# A nanobody against a uL30 ribosomal protein

This site poses a problem of mixed chemistry. Hydrophobic side chains on its strands sit among histidine, glutamine, glutamate and lysine residues, so a binder has to cover nonpolar surface without leaving polar groups stranded. The target is a uL30 family ribosomal protein from a Micrarchaeota archaeon, possibly a single domain of it. All structures and binding effects described here are computed, and none is measured.

Target sequence: MLIAIIRVRGSIGVTHKVAETMKQLHLTRKNHCVVIEETETLKGMLQKVKDYVTWGELTEETNKKISAKGKQPYRLNPPKGGFKGSIKQPYPKGALGNRKEKINDLVNRML

Starting nanobody: EVQLVESGGGVVQPGGSLRLSCVASRIDLEYDYVAWYRQTPGNQRDWLATILSADSTLYADSVKGRFTVSRDNAKNTVYLQMNSLRPEDTALYYCRDLNGGYWGQGTLVTVSS

Here is the predicted structure of the unmutated complex.
């Protein structure tokens, strides 16, 4: 199952371990997005960076749309209408963390 | 249309090695995220490995240390080197270009004595 991972917060104040995990995932800039397989290995990495990213299950339709942006990591625009919550709190109250299938709405607002 | 073709499957004895290839036509795999999967009859496809770049690879625990994913950009090819093969590695092996989610047709690997 493919997920999209979007970097919501920038690099200020990140620990070395967070920065290394972000580099390995190619999420080095705010609003960058990667599409990869959701695996136990990836779930562990997401826990390390959960305070800086949001993610969820990507549909085939949305994956086709985002792939038109070129090569990964995809450089997305800021979301139309914003993130709909604090970038310092987890979804649904904030913008961070697992937003399940709602990631597709967010991706589309950032294309 | 994007086409991915796996090759290199075959019959091998336990403890043996095989190298699978994934070649794309009409697209350049350079810098694409590519993953390998396998499937046994009646089951879902199991993820094995993903290459994001030469320095960024991920492996399932079941194959870590035995399988290595790599790419050769000059040949537009992604490889899966499989060592220390076991009968439970018998499956149909697929590559997938994660940029758009395209699948190959699969190549059969049989590990038996």
């Amino acid at each position: 199952m493919l997920i999209a991972i979007i970097r919501v917060r920038g690099s200020i104040g990140v620990t070395h371990k967070v920065a290394e995990t972000m580099k390995q995932l190619h999420l080095t800039r705010k609003n960058h997005c990667v599409v990869i397989e959701e695996t136990e290995t990836l779930k562990g990495m997401l826990q390390k960076v959960k305070d800086y990213v949001t993610w969820g299950e990507l549909t085939e339709e949305t994956n086709k749309k985002i792939s038109a942006k070129g090569k990964q990591p995809y450089r997305l625009n800021p979301p139309k209408g914003g993130f709909k919550g604090s970038i310092k709190q987890p979804y649904p109250k904030g913008a961070l963390g697992n937003r399940k299938e709602k990631i597709n709405d967010l991706v589309n607002r950032m294309l | 249309e994007v086409q991915l073709v796996e090759s290199g499957g075959g019959v091998v004895q336990p403890g043996g090695s095989l190298r699978l290839s994934c070649v794309a036509s009409r697209i350049d795999l350079e810098y694409d995220y590519v993953a390998w999967y396998r499937q046994t009859p009646g089951n879902q496809r199991d993820w094995l490995a993903t290459i994001l770049s030469a320095d960024s690879t991920l492996y399932a625990d079941s194959v870590k240390g035995r399988f290595t994913v790599s790419r050769d950009n000059a040949k537009n090819t992604v490889y899966l080197q499989m060592n220390s093969l076991r009968p439970e590695d018998t499956a149909l092996y697929y590559c997938r270009d994660l940029n758009g989610g395209y699948w190959g047709q699969g190549t059969l690997v049989t590990v038996s004595s």

Residues are numbered sequentially along each chain, with no antibody numbering scheme. Every substitution is in the binder, and each variant is compared with the baseline, the best design up to that point.

At the start, the binder's CDR1 lies between target H26 and K71, CDR2 meets the region around Q24 and L25, and CDR3 reaches L2, N63, K64 and Q72. Framework residues Y37 and W47 both rest against target E37.

## CDR3 and CDR2 at the polar margins

N99→I is predicted to weaken binding greatly. In the baseline, this CDR3 asparagine lies against target Q72 and hydrogen bonds to it. Isoleucine has no polar side-chain atoms and branches close to the backbone, so it plausibly suits a glutamine partner poorly. The model cannot place the variant reliably, which leaves its new contacts unknown.

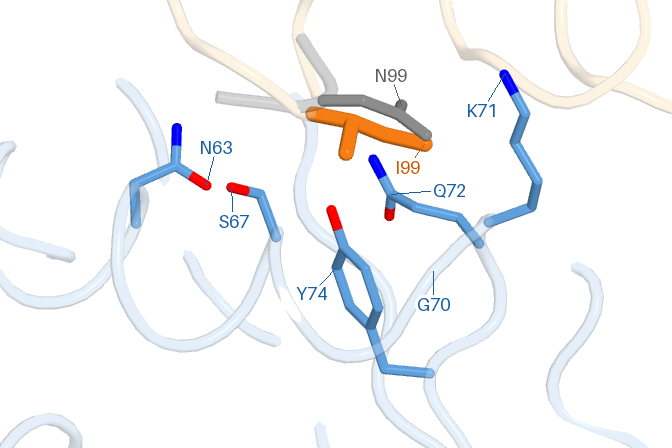
N99→I laid onto the earlier pose near target K71, Q72 and Y74, with the old side chain gray, the new one orange and target residues blue. Each close-up shows one of several predicted models, with close polar atoms joined by dashes; the description keeps to bonds found in a majority of the models.

L52→P scores far below the baseline. The CDR2 leucine covers target L25 and H26, and the proline variant has no dependable pose. Proline has less reach, lacks a backbone NH and restricts the chain, so the cause could be lost packing, a distorted loop or both.

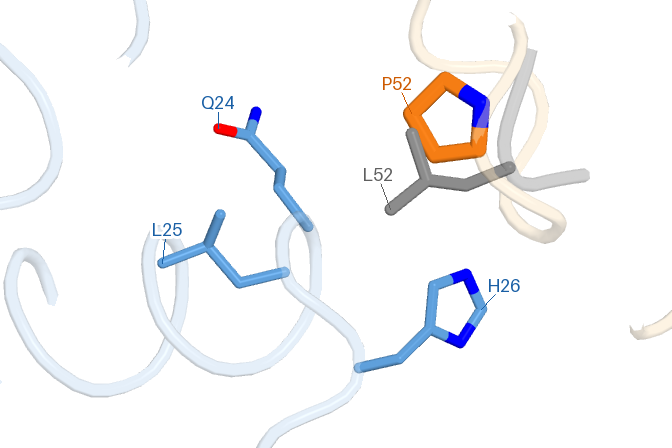
L52→P beside target Q24, L25 and H26.

For S56→R, the predicted effect is strongly negative. This CDR2 serine sits against target Q24 and hydrogen bonds to its backbone. A short hydroxyl side chain can do that at close range, whereas arginine may be too long and brings positive charge near target K23. With no trustworthy pose, this remains an inference.

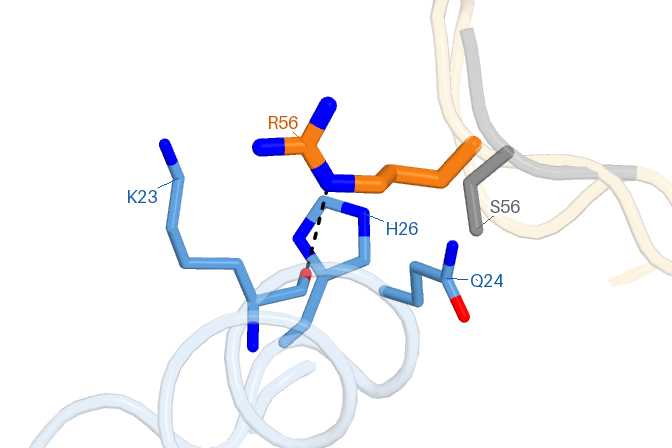
S56→R with target K23, Q24 and H26.

## The strand surface and the CDR1 edge

Y33→H + L52→Q + G100→E falls far below the baseline in score. Binder Y33 in CDR1 spans target H26, V34, I36 and Q72, while L52 covers L25 and H26, and the backbone of G100 in CDR3 bonds to target K64. The substitutions make the packing surface more polar and remove a flexible glycine. The resulting pose is uncertain, and their effects cannot be separated.

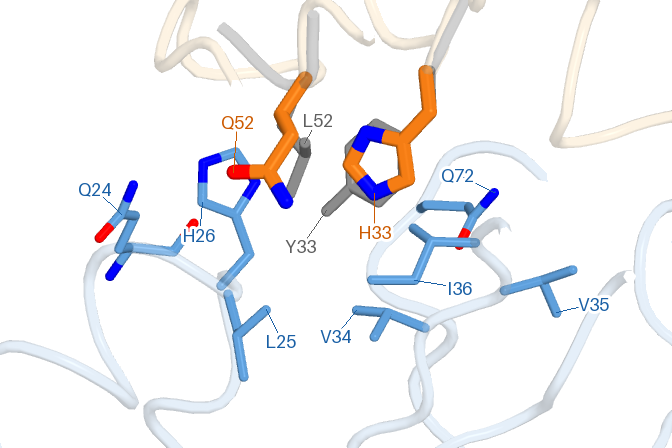
Y33→H and L52→Q laid onto the earlier pose, near target L25, H26, V34 and I36.

Y33→R + G101→L + Y102→F is also predicted to weaken binding sharply, and yields no reliable complex. Arginine replaces a ring with a charged chain over the target's V34 and I36. In CDR3, leucine adds bulk where glycine only grazes target N63, and phenylalanine removes the hydroxyl from a ring resting on target K64. Any of these could contribute.

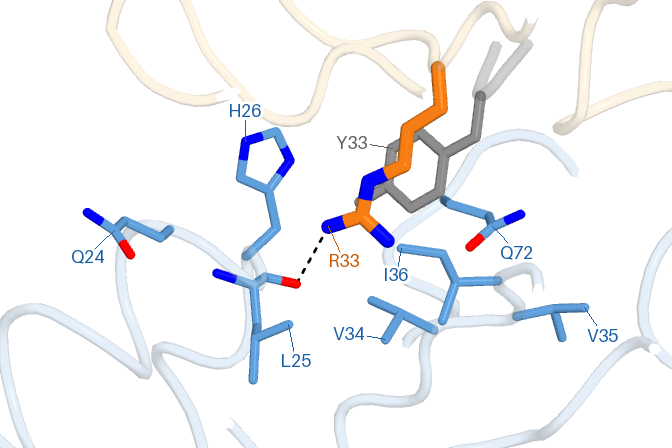
Y33→R among target H26, V34, I36 and Q72.

Y31→G scores above the baseline. The CDR1 tyrosine only brushes target Q72, and glycine makes similarly faint contact with K71 and Q72. Nearby, binder L52 takes over contact with target I36 from Y33. Removing a little-used ring may let the loop settle differently, although the contacts alone do not explain the gain. This variant becomes the baseline.

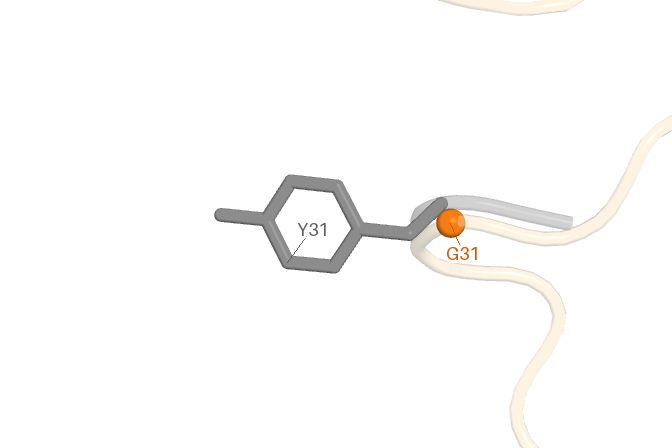
Y31→G, with no target residue near enough to be drawn.

L98→Y leaves predicted binding essentially unchanged. The CDR3 leucine lies on target L2 and I36, with a backbone hydrogen bond to N63. Tyrosine keeps these contacts and reaches target E37, while binder N99 gains a hydrogen bond to target Y74. The position appears to have room for a ring, but the added contacts bring no clear benefit, and leucine stays.

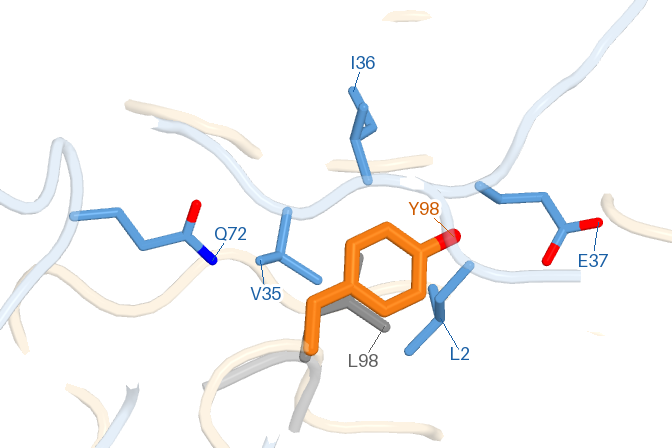
L98→Y beside target L2, I36 and E37.

## The CDR3 flank and neighbouring CDR2

D28→L + N99→Y + Y102→I has a large negative predicted effect. The original residues provide a backbone hydrogen bond from CDR1 to target K71, the amide contact with Q72 and a ring against K64. No credible pose emerges. Losing N99 is a reasonable suspect, given the isoleucine result, but its share is not isolated here.

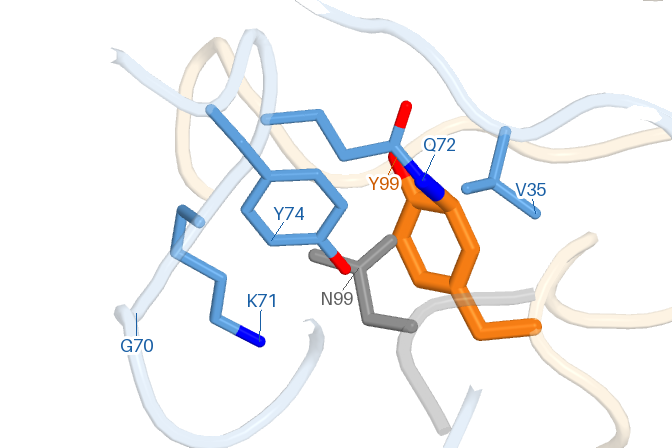
N99→Y near target K71, Q72 and Y74.

T50→V is predicted to weaken binding. The CDR2 threonine touches target I36, whereas valine keeps no steady contact, and binder L52 loses I36 as well. The two side chains have nearly the same shape, so the hydroxyl may help hold CDR2 in position. A more hydrophobic residue does not automatically pack better against a hydrophobic partner.

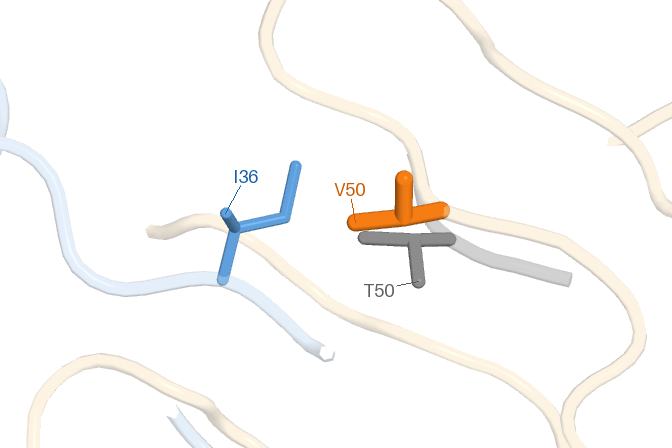
T50→V and target I36.

S53→D + Y59→K + N99→L scores far below the baseline and cannot be positioned with confidence. Binder S53 and Y59, both in CDR2, make only glancing contact with target H26 and T41 respectively, and each acquires a charge. Leucine is close to asparagine in size but cannot supply its side-chain hydrogen bond to target Q72. That fits the earlier losses at position 99, though the new charges may also matter.

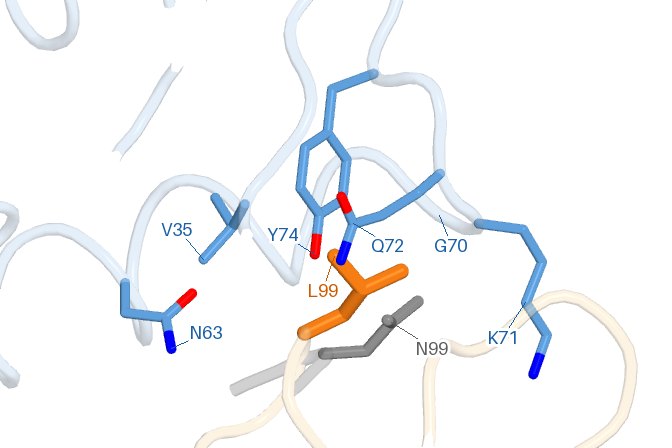
N99→L laid onto the earlier pose near target N63, Q72 and Y74.

With G101→Y, predicted binding weakens greatly. This glycine hardly touches target N63, so little direct contact is at stake, yet the variant has no dependable pose. CDR3 may need glycine's backbone freedom here, or may lack room beside the target helix. Either reading also fits the earlier variant containing G101→L.

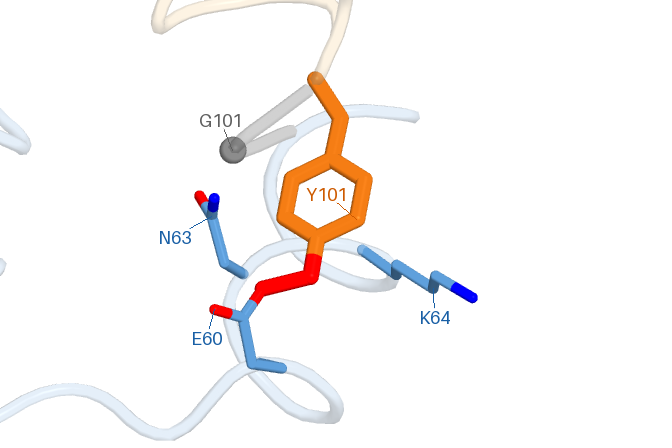
G101→Y beside target E60, N63 and K64.

Y102→E scores about level with the baseline. Tyrosine rests against target K64, and glutamate forms a salt bridge with it instead. Lysine offers both a hydrocarbon stem and a charged tip, and the two ways of engaging it seem comparable here, perhaps because water competes for an exposed ion pair. Tyrosine is retained.

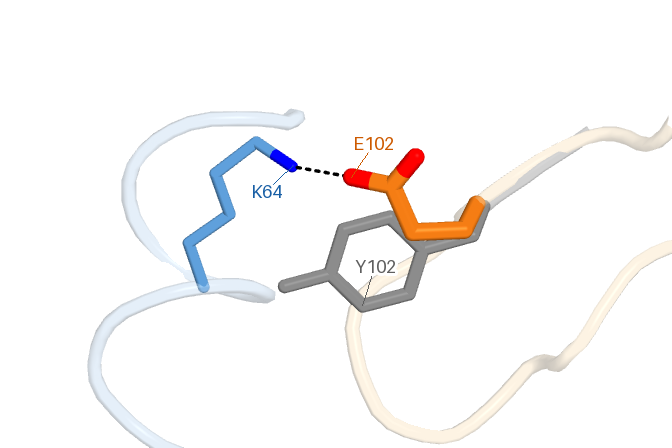
Y102→E with target K64.

## Across the face from target H26 to L2

E30→R + D32→S + Y33→F is predicted to strengthen binding. In the baseline, binder E30 makes a backbone hydrogen bond to target K71 and D32 forms a salt bridge with it. Neither replacement has a steady target contact. Phenylalanine gives up tyrosine's hydrogen bond to target H26 but still covers H26, V34 and Q72. These polar links thus appear dispensable, although no single substitution can be credited with the gain. All three enter the baseline.

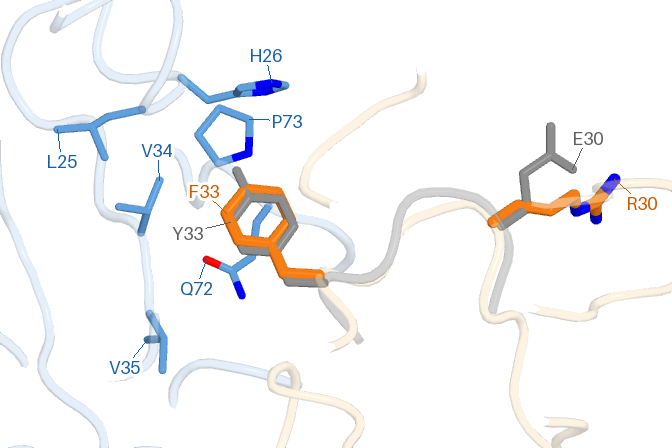
Y33→F and E30→R, with target H26, V34 and Q72.

The predicted effect of G31→N + S53→A + L98→M is negative. Binder S53, which now hydrogen bonds to target H26, becomes an alanine that contacts Q24 and bonds to it backbone to backbone. N31 gains a backbone hydrogen bond with H26. Methionine loses leucine's contacts with target L2, I36 and N63 and merely brushes Q72.

The binder also shifts: its F33 leaves target Q72 and gains L25 and I36, its L52 reaches M45, and its Y37 loses E37. The new contacts apparently fail to compensate, but which substitution drives the movement is unresolved.

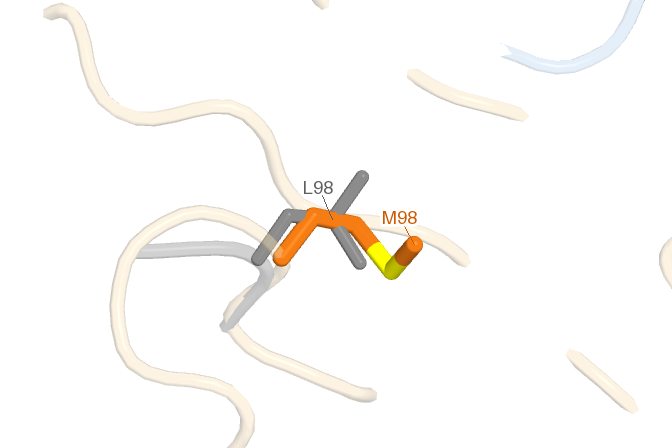
L98→M with the old binder laid onto the new pose and no target residue close enough to be drawn.

G31→N + L98→A + N99→D scores far below the baseline, with no reliable pose. Asparagine again replaces the lightly contacting CDR1 glycine. Alanine is probably too short to cover target L2 and I36, and aspartate trades the amide facing Q72 for a charged group that normally only accepts hydrogen bonds. Both CDR3 changes are plausible causes, but neither is tested alone.

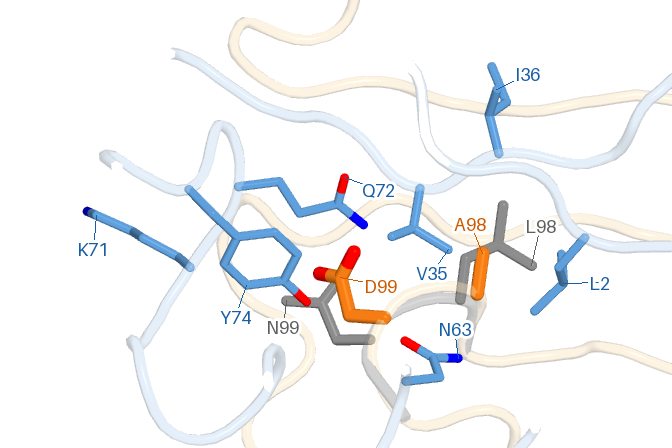
N99→D and L98→A laid onto the earlier pose near target L2, I36 and Q72.

S53→Y is predicted to weaken binding substantially. Like serine, tyrosine hydrogen bonds to target H26, and it adds ring packing there and a backbone bond with Q24. However, the pose moves. Binder F33 loses target H26, V34 and Q72 in exchange for L25 and I36, and binder L52 reaches M45. The larger residue seems to gain local contacts at the expense of the overall fit.

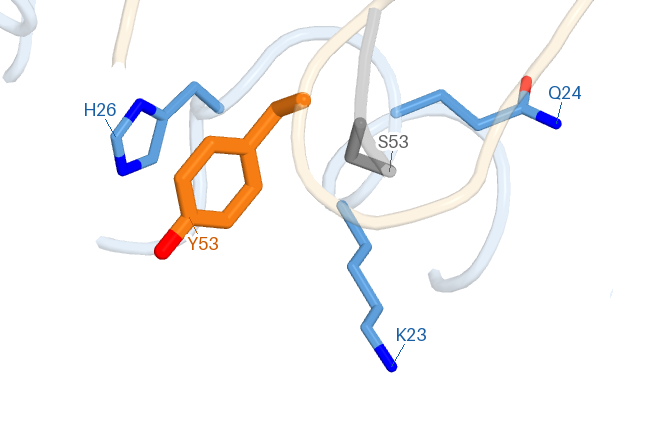
S53→Y near target K23, Q24 and H26, with the old binder laid onto the new pose.

G31→Y + F33→Y + G100→K has a strongly negative predicted effect and no well-defined pose. It restores both CDR1 tyrosines, one at the edge near target Q72 and one over H26 and V34. It also puts lysine where the G100 backbone bonds to target N63 and K64. Both tyrosines are compatible with the starting pose, so suspicion falls on lysine through charge repulsion or backbone strain, though this is unproven.

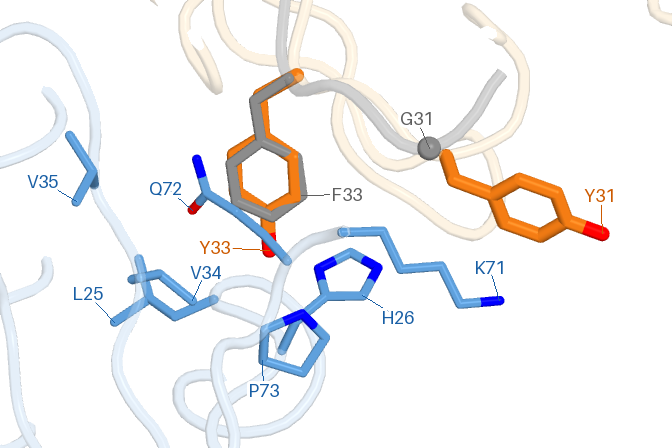
F33→Y and G31→Y with target H26, V34, K71 and Q72.

R96→V scores far below the baseline. This CDR3 arginine lies against target L2, whereas valine makes no steady contact. The binder shifts, its F33 losing target Q72 and its Y37 losing E37, while F33 picks up L25 and I36 and L52 picks up M45. Arginine probably supplies reach through its long side chain, and may also support the loop.

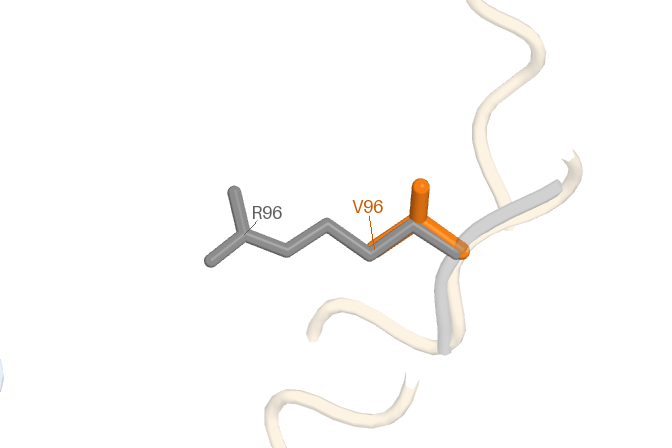
R96→V with the old binder laid onto the new pose and no target residue within drawing range.

## What this surface asks of a binder

The best design carries E30→R + Y31→G + D32→S + Y33→F. It scores far above the starting nanobody, and its predicted interface is moderately confident.

Final nanobody: EVQLVESGGGVVQPGGSLRLSCVASRIDLRGSFVAWYRQTPGNQRDWLATILSADSTLYADSVKGRFTVSRDNAKNTVYLQMNSLRPEDTALYYCRDLNGGYWGQGTLVTVSS

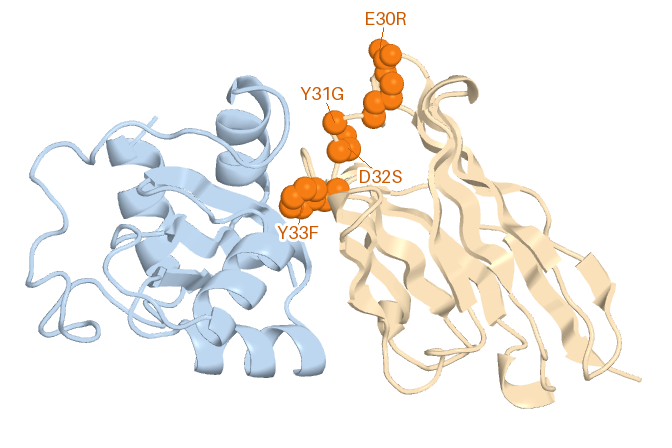
The whole final complex, with the target pale blue, the binder pale orange and side chains that differ from the start as orange spheres.

The predictions favor a broad packing surface: binder F33 over target H26, V34 and Q72, binder L52 over L25, H26 and I36, and leucine or tyrosine at binder position 98 over L2 and I36. Binder T50 and the long R96 add contact with I36 and L2 respectively. Framework Y37 and W47 cover target E37, though neither is varied.

Around this surface, they favor compact polar residues on the binder: S53 at target H26, S56 at the Q24 backbone and N99 at Q72. Glycine is preferred over tyrosine at binder positions 31 and 101, and G100 is best retained for its backbone bonds to target N63 and K64. Position 102 accepts tyrosine or glutamate, and a salt bridge to target K71 appears unnecessary.

The changes to avoid, by these predictions, are bulky residues at binder positions 53, 56 and 101, proline at 52, valine at 50 or 96, and loss of the amide at 99. Added contacts deserve caution whenever they come with a shift that pulls binder F33 away from target Q72.